User: The target is a plasmid stabilization protein from Bacteroidota.

Target sequence: MGQLKVIWTHKSKEQLKAIFNYYKIASPQAAKNIKDTFLNTASELVFSKQYQQDEIEPEFRRIIISHYKLIYTIEENTIWILRIFDTRKNPQSQITEK

Starting antibody Fv, numbered sequentially along each chain: VH: EVQLVESGGGLVQPGGSLRLSCAASGFTFSDFYMNWVRQAPGKGLEWVGEIKNKLESYTTHYAESVKGRFTISRDDSKNSLYLQMNSLKTEDTAVYYCARIISWRNIPPNAGDDDDPWGQGTTVTVSS VL: DIVMTQTPLSLSVTPGQPASISCKSSQSLVDYNGNTELNWVLQKPGQSPQRLIYEEVFRDSGVPDRFSGSGSGTDFTLKISRVEAEDVGVYYCMQLSSLTTFGQGTKLEIK

Co-folded model of the target and the binder:
């Protein structure tokens, strides 16, 4: 298998932006740290099945970062970062907030 | 380590054409949107335009002052950005910079690329 | 297009004294998520521009803590608590909310 390209969707970029802004209010350094963690974790993906299937949407894979889930899938040698979901929210909100 | 190097500046008459180039190194050029910014002698910075990456179909946007006369293109296989300038006016006289500008529309693929490198600039003089 | 207006356009400061540069946008730079894409850029004499502050308040690596940014959607301020000789140059505010536009620049000089 060749190197996989990692791409953030418009939706996942907006969700990362919202998380960044949430942390920025309390601590600019915490906001930078969480953003860097998301970016670096995503950039280190090598294979599509590197992490577990998502329990709520089993057609996708997920990574736990702090209290968030990073939801991803692979299509044609590209890893798509689809969404970020706050695991402290009601699990059903992951489906209704799509 | 990250470098942007502009070239192609020179003296040109009003109504003429000129093509600028920018060679990129030290980062994955194809991942990023790229920008041209100019600075007239003794004046401030003026954004000229952007070109998006392949994912965004290389879509371009231009400042109103250059729309219809300037064309931005890129060649990802050569790590190169271009500015084709046509119908040049004396007010186009400036130093032209290429720049990588990070934003929420153009997020870096990893934390190490979260900066905004600029080239040294190339000078265009439009004069009779 | 969003117009960015800087004041003052020129500033002469005694070393060790504070400086303040204002930037106003023609419309709010705050998006739905509360993010503000307002950067400050410094161009030192004979050099290319370099990013100093991003997202209104974040200093780039290597930028001294005597620099601080603040704002309120349309009104933004860059403060230097104690000006040093290395701070001379032209400071630009720069918005990334709708394409890209710069303020006119503020030239900082030492008395």
């Amino acid at each position: 298998m060749g190197q996989l390209k990692v791409i953030w969707t418009h939706k996942s970029k907006e969700q990362l932006k919202a998380i960044f802004n949430y942390y920025k209010i309390a601590s600019p350094q915490a906001a930078k740290n969480i953003k860097d963690t998301f970016l670096n974790t995503a950039s280190e993906l090598v294979f599509s099945k590197q992490y577990q299937q998502d329990e709520i949407e089993p057609e996708f894979r997920r990574i736990i970062i702090s209290h968030y889930k990073l939801i991803y899938t692979i299509e044609e040698n590209t890893i798509w970062i689809l969404r970020i979901f706050d695991t402290r929210k009601n699990p059903q909100s992951q489906i209704t907030e799509k | 380590e990250v470098q942007l190097v502009e070239s192609g500046g020179g003296l040109v008459q009003p109504g003429g054409s000129l093509r600028l180039s920018c060679a990129a190194s030290g980062f994955t050029f194809s991942d990023f949107y790229m920008n041209w910014v100019r600075q007239a002698p003794g004046k401030g910075l003026e954004w000229v335009g952007e070109i998006k990456n392949k994912l965004e179909s290389y879509t371009t946007h231009y400042a109103e002052s250059v729309k219809g006369r300037f064309t931005i293109s890129r060649d990802d296989s050569k790590n190169s950005l271009y500015l084709q300038m046509n119908s040049l006016k004396t007010e186009d006289t400036a130093v032209y910079y290429c720049a990588r500008i990070i934003s929420w529309r153009n997020i870096p693929p990893n934390a190490g690329d979260d900066d905004d490198p600029w080239g040294q600039g190339t000078t265009v003089t439009v004069s009779s | 297009d969003i117009v960015m207006t800087q004041t003052p356009l020129s500033l002469s400061v005694t070393p060790g004294q504070p400086a303040s540069i204002s930037c106003k946008s023609s419309q709010s730079l705050v998006d739905y998520n509360g993010n503000t894409e307002l950067n400050w850029v410094l161009q030192k004499p004979g050099q290319s521009p370099q990013r100093l502050i991003y997202e209104e308040v974040f200093r780039d690596s290597g930028v001294p803590d005597r620099f601080s940014g603040s704002g309120s959607g349309t009104d933004f301020t860059l403060k230097i608590s104690r000006v040093e000789a290395e701070d001379v140059g032209v400071y630009y505010c720069m918005q990334l909310s709708s394409l890209t536009t710069f303020g006119q620049g503020t030239k900082l000089e030492i008395k």

Every structure and binding outcome here is predicted, not measured.

What do heavy-chain W104→S and light-chain G34→L do together?

Reply: This mutant is a much poorer predicted binder. Heavy-chain W104, in CDR-H3, lies against target L16, K17, F20 and K35, while light-chain G34 only grazes target N21 and K24. The mutant has no reliable pose. Losing the large ring is a plausible cause, but the added leucine could also matter.

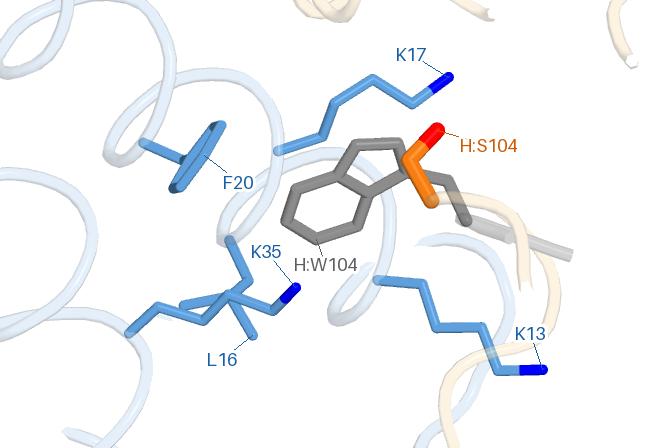
Heavy-chain W104→S, overlaid on the template's pose near target L16, K17, F20 and K35, with the old side chain gray, the new one orange and target residues blue. Here and below, any dashes link polar atoms that lie close in one sampled model; a bond that most other predictions lack is treated as absent in the text.

User: What about heavy-chain I107→L?

Reply: It is expected to help, and becomes the template, the design that further changes build on. This CDR-H3 residue keeps its contacts with target W8 and K13 and adds L39, so leucine's branching may fit the hydrophobic patch better. Heavy-chain D114 loses its salt bridge to target K35.

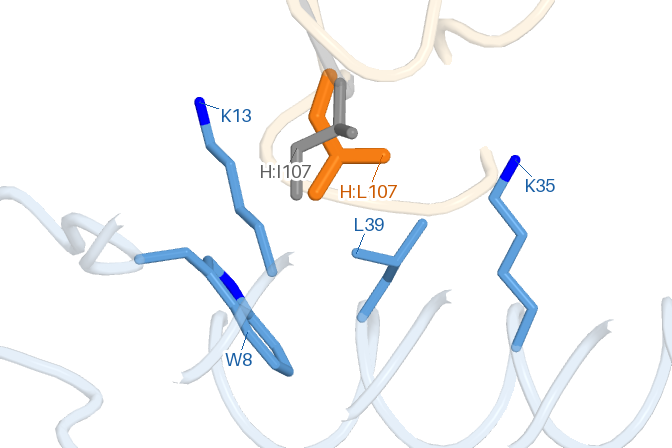
Heavy-chain I107→L beside target W8, K13, K35 and L39.

User: And heavy-chain D114→E with light-chain F58→Y?

Reply: The pair is predicted to destabilize the complex greatly. In the template, heavy-chain D114 pairs with target K32, and light-chain F58, in CDR-L2, rests on target F20, K24 and P28. Both changes are conservative, yet the mutant cannot be placed confidently, and the contacts do not say why.

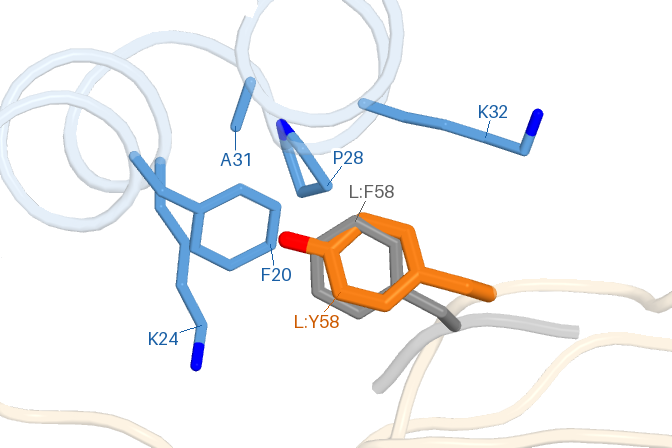
Light-chain F58→Y beside target F20, K24 and P28.

User: How does light-chain N35→R fare?

Reply: The modelled interaction gets much weaker. This CDR-L1 asparagine sits against target K17, and with arginine no dependable pose emerges. A long, positive side chain probably crowds or repels that lysine.

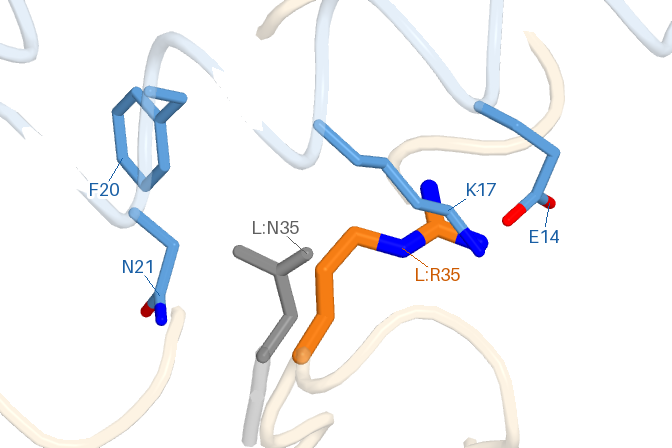
Light-chain N35→R, overlaid on the template's pose near target K17 and N21.

User: What happens with heavy-chain R105→D and light-chain V57→T?

Reply: They are computed to be favorable, and both enter the template. Arginine only brushes target K13, whereas aspartate has a backbone hydrogen bond to it. Threonine gives up valine's marginal contact with target K24. Salt bridges also form from heavy-chain D114 to target K35 and from light-chain E55 to target K24. Negative charge may suit this lysine-rich surface, though neither change is tested alone.

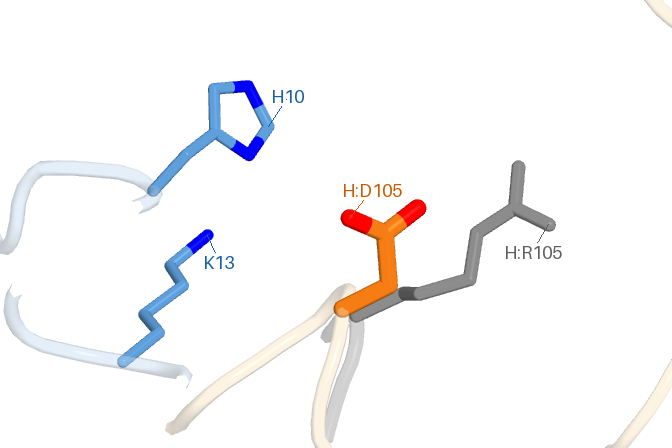
Heavy-chain R105→D beside target H10 and K13.

User: How about heavy-chain Y33→D and L107→R?

Reply: These are expected to hurt badly. Heavy-chain Y33 hardly reaches target K13, but heavy-chain L107 nestles against target W8, K13 and L39. The mutant has no trustworthy pose, perhaps because arginine brings charge into a largely nonpolar patch.

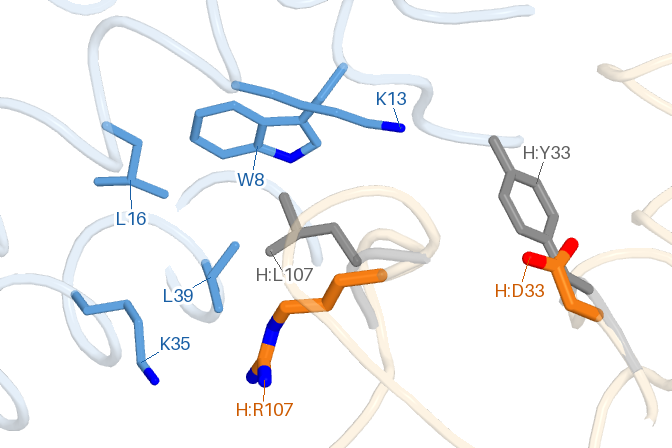
Heavy-chain L107→R and Y33→D beside target W8, K13 and L39.

User: And heavy-chain E56→Y with A111→L?

Reply: This is a poorer predicted binder. In CDR-H2, glutamate's hydrogen bond to target H10 gives way to tyrosine's faint contact with target W8 and K13. Leucine touches target D36 and N40 but lacks alanine's backbone hydrogen bond to N40. The bridge from heavy-chain D114 to target K35 also goes, so lost polar contacts may explain the decline.

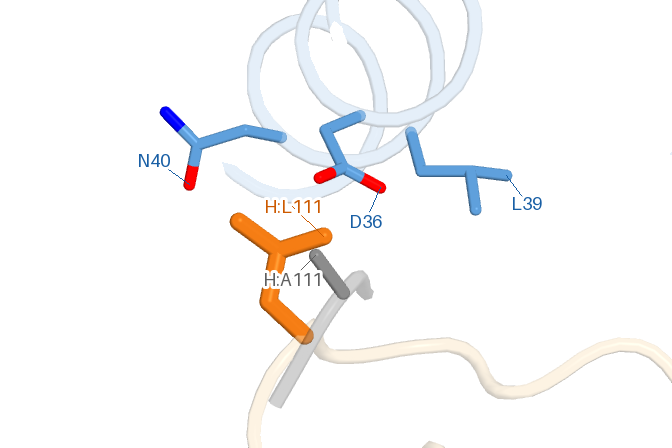
Heavy-chain A111→L beside target D36, L39 and N40.

User: What do heavy-chain W104→L and light-chain N33→Y give?

Reply: They are computed to be strongly unfavorable. Light-chain N33 hydrogen-bonds to target E14 and N21 and lies against K17 and A18. Leucine is hydrophobic but may be too small to cover tryptophan's patch. With no credible pose, the two effects cannot be separated.

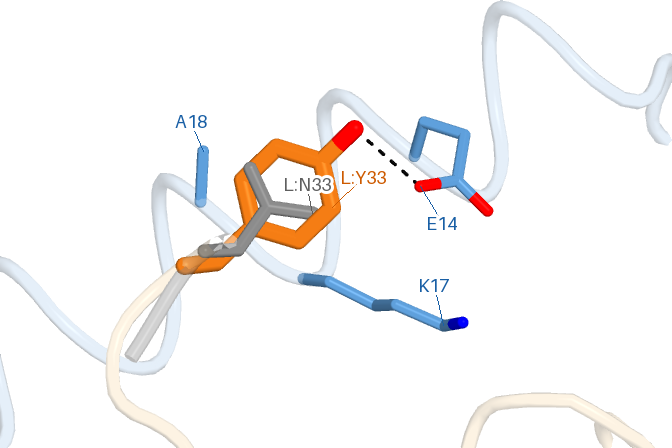
Light-chain N33→Y beside target E14, K17 and A18.

User: What about heavy-chain E56→H alone?

Reply: Predicted binding is about the same, so the template stays. The hydrogen bond to target H10 disappears and histidine finds no lasting contact, suggesting that this bond contributes little.

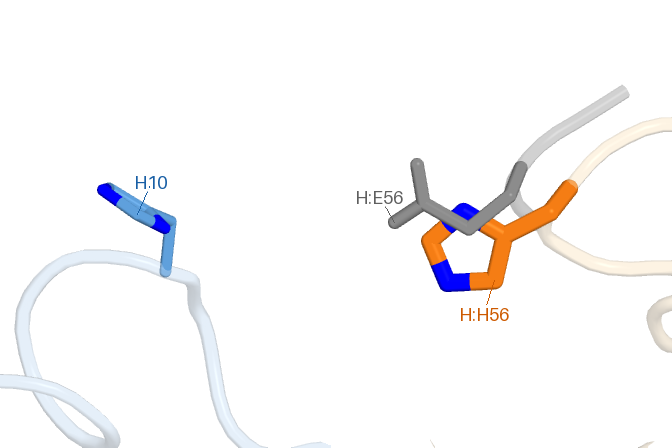
Heavy-chain E56→H beside target H10.

User: And heavy-chain D105→Y with light-chain N33→Q?

Reply: The modelled interaction gets weaker. Tyrosine keeps the backbone bond to target K13, lies against H10 and E14, and hydrogen-bonds to E14 and K17. Glutamine bonds to target E14 and A18 but loses the bond to N21. That loss, or the missing negative charge, may outweigh the added contacts.

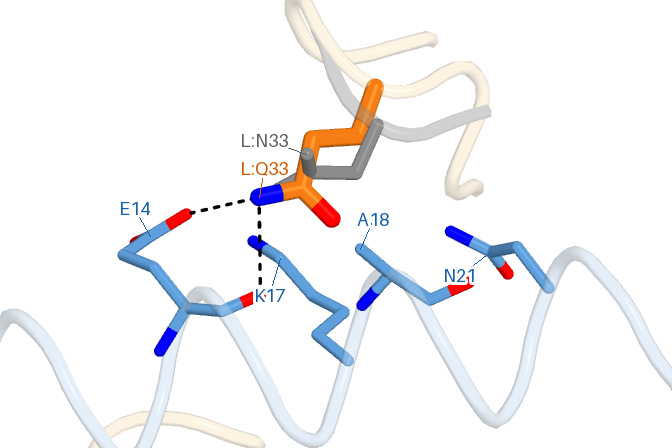
Light-chain N33→Q beside target E14, A18 and N21.

User: How do heavy-chain P109→G and light-chain N33→Y fare?

Reply: They are computed to be neutral and are not kept. Glycine, like proline, only skims target L39 and S43. Tyrosine preserves asparagine's hydrogen bonds to target E14 and N21. Its tolerance here points to heavy-chain W104→L as the likelier problem in the earlier pair.

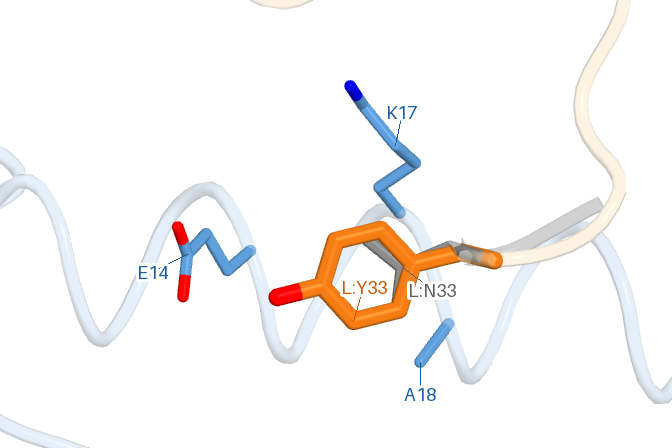
Light-chain N33→Y beside target E14, K17 and A18.

User: What does heavy-chain W104→Q do?

Reply: It is predicted to destabilize the complex severely. Tryptophan's packing against target L16, K17, F20 and K35 gives way to an uncertain pose. This single change shows that the position matters, probably because a broad ring covers both hydrophobic residues and the lysines' hydrocarbon stems.

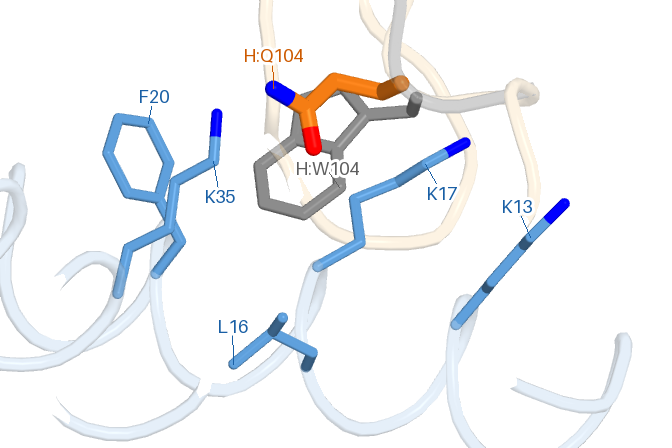
Heavy-chain W104→Q, overlaid on the template's pose near target L16, K17, F20 and K35.

User: And light-chain N35→S with F58→I?

Reply: This mutant is a better predicted binder and becomes the template. Serine still touches target K17 but leaves N21, while isoleucine keeps target F20, P28 and K32 but leaves K24. Light-chain E55 gains a backbone hydrogen bond to target K24, light-chain T57 reaches target P28, and light-chain N33 loses target A18. Smaller side chains may let the loops settle better, though the credit cannot be divided.

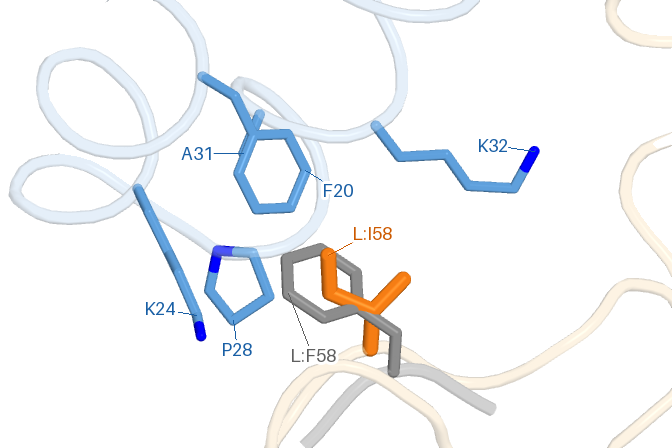
Light-chain F58→I beside target F20, K24, P28 and K32.

User: What about light-chain T36→S and T57→V?

Reply: The modelled interaction is essentially unchanged, and the template stands. Serine gains a faint contact with target K24, and valine touches K24 as well as P28. Light-chain N33 regains target A18, but light-chain Y32 loses a hydrogen bond to target E14, possibly offsetting the gains.

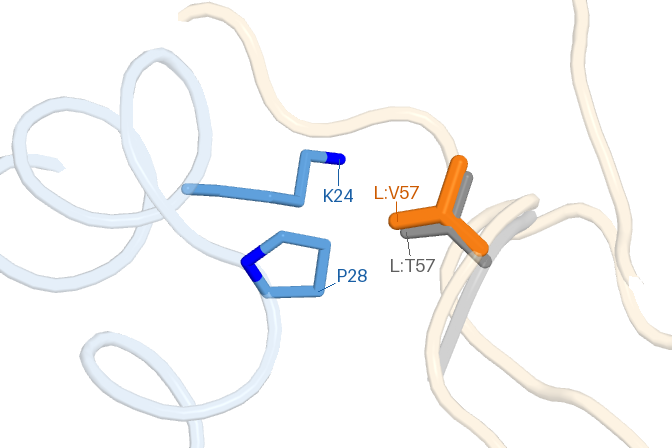
Light-chain T57→V beside target K24 and P28.

User: And light-chain T57→I with S61→V?

Reply: They are expected to neither help nor hurt, and are not kept. Isoleucine adds target K24 to the P28 contact, while valine, like serine, scarcely meets target K32. Light-chain N33 recovers target A18, but light-chain E55 loses its backbone bond to target K24.

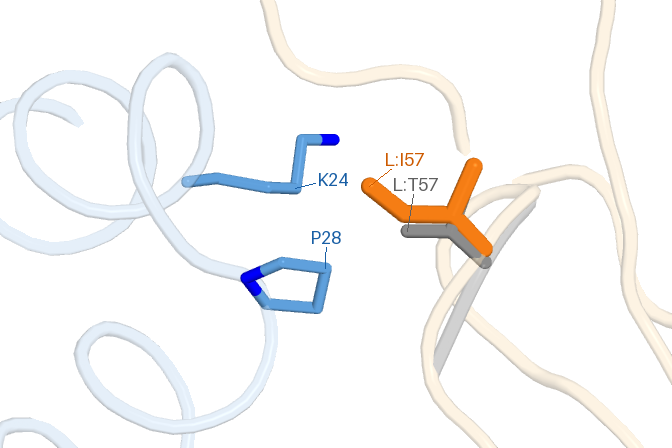
Light-chain T57→I beside target K24 and P28.

User: How about heavy-chain A111→P and light-chain N33→F?

Reply: This is a comparable predicted binder, so the template holds. Proline trades the backbone bond to target N40 for packing against L39 and N40. Phenylalanine rests on target E14 instead of hydrogen-bonding to it. Light-chain Y32 also loses its bond to target E14, while light-chain S35 gains one to target N21. These exchanges seem to balance.

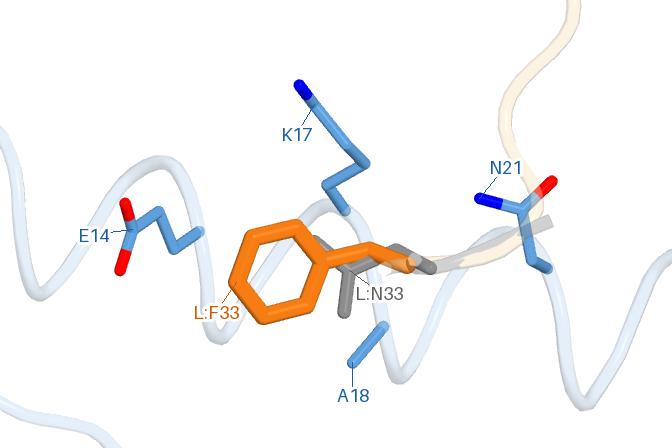
Light-chain N33→F beside target E14, K17 and N21.

User: What do heavy-chain W104→D and light-chain S61→E do?

Reply: They are computed to be highly unfavorable. Aspartate forms a salt bridge with target K17 and glutamate with target K32, but tryptophan's contacts with target L16, F20 and K35 vanish. New charge pairs apparently cannot replace that packing, even with heavy-chain L107 reaching target L16.

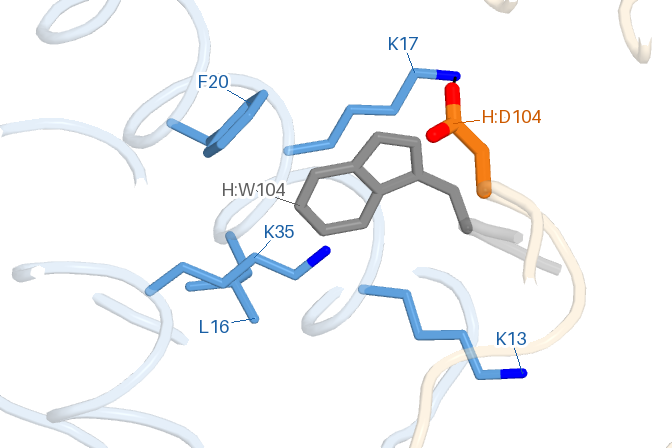
Heavy-chain W104→D beside target L16, K17, F20 and K35.

User: Which design is best overall, and what does this target want?

Reply: The template carrying heavy-chain R105→D and I107→L with light-chain N35→S, V57→T and F58→I is a far better predicted binder than the start, with a confidently modelled interface.

Its sequence: VH: EVQLVESGGGLVQPGGSLRLSCAASGFTFSDFYMNWVRQAPGKGLEWVGEIKNKLESYTTHYAESVKGRFTISRDDSKNSLYLQMNSLKTEDTAVYYCARIISWDNLPPNAGDDDDPWGQGTTVTVSS VL: DIVMTQTPLSLSVTPGQPASISCKSSQSLVDYNGSTELNWVLQKPGQSPQRLIYEETIRDSGVPDRFSGSGSGTDFTLKISRVEAEDVGVYYCMQLSSLTTFGQGTKLEIK

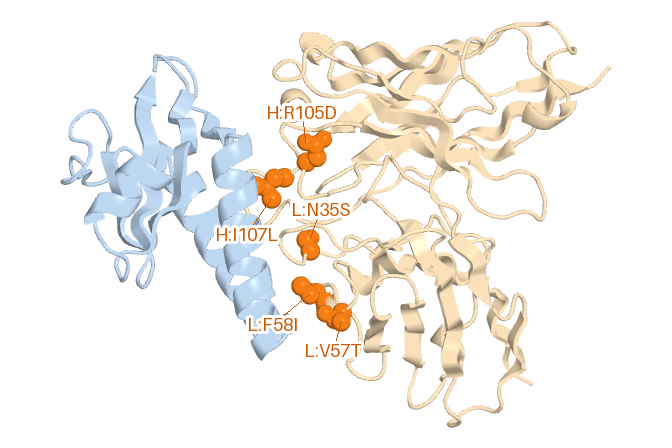
The whole final complex, with the target pale blue, the binder pale orange and side chains that differ from the start as orange spheres.

The predictions favor a hydrophobic center in heavy-chain CDR-H3: tryptophan at 104 against target L16, K17, F20 and K35, and leucine at 107 against target W8, K13 and L39. Around it, acidic side chains meet lysines. Heavy-chain D31 and D114 pair with target K5 and K35, and light-chain D31 and E55 with target K17 and K24.

Heavy-chain D105, a small residue at light-chain 35 and isoleucine at light-chain 58 also appear favored, though each comes from a paired change. Heavy-chain 56 and light-chain 33 and 57 tolerate some variety.

The predictions argue against replacing heavy-chain W104 with smaller or polar residues, against arginine at light-chain 35 and probably heavy-chain 107, and against buying extra salt bridges at the cost of the central packing.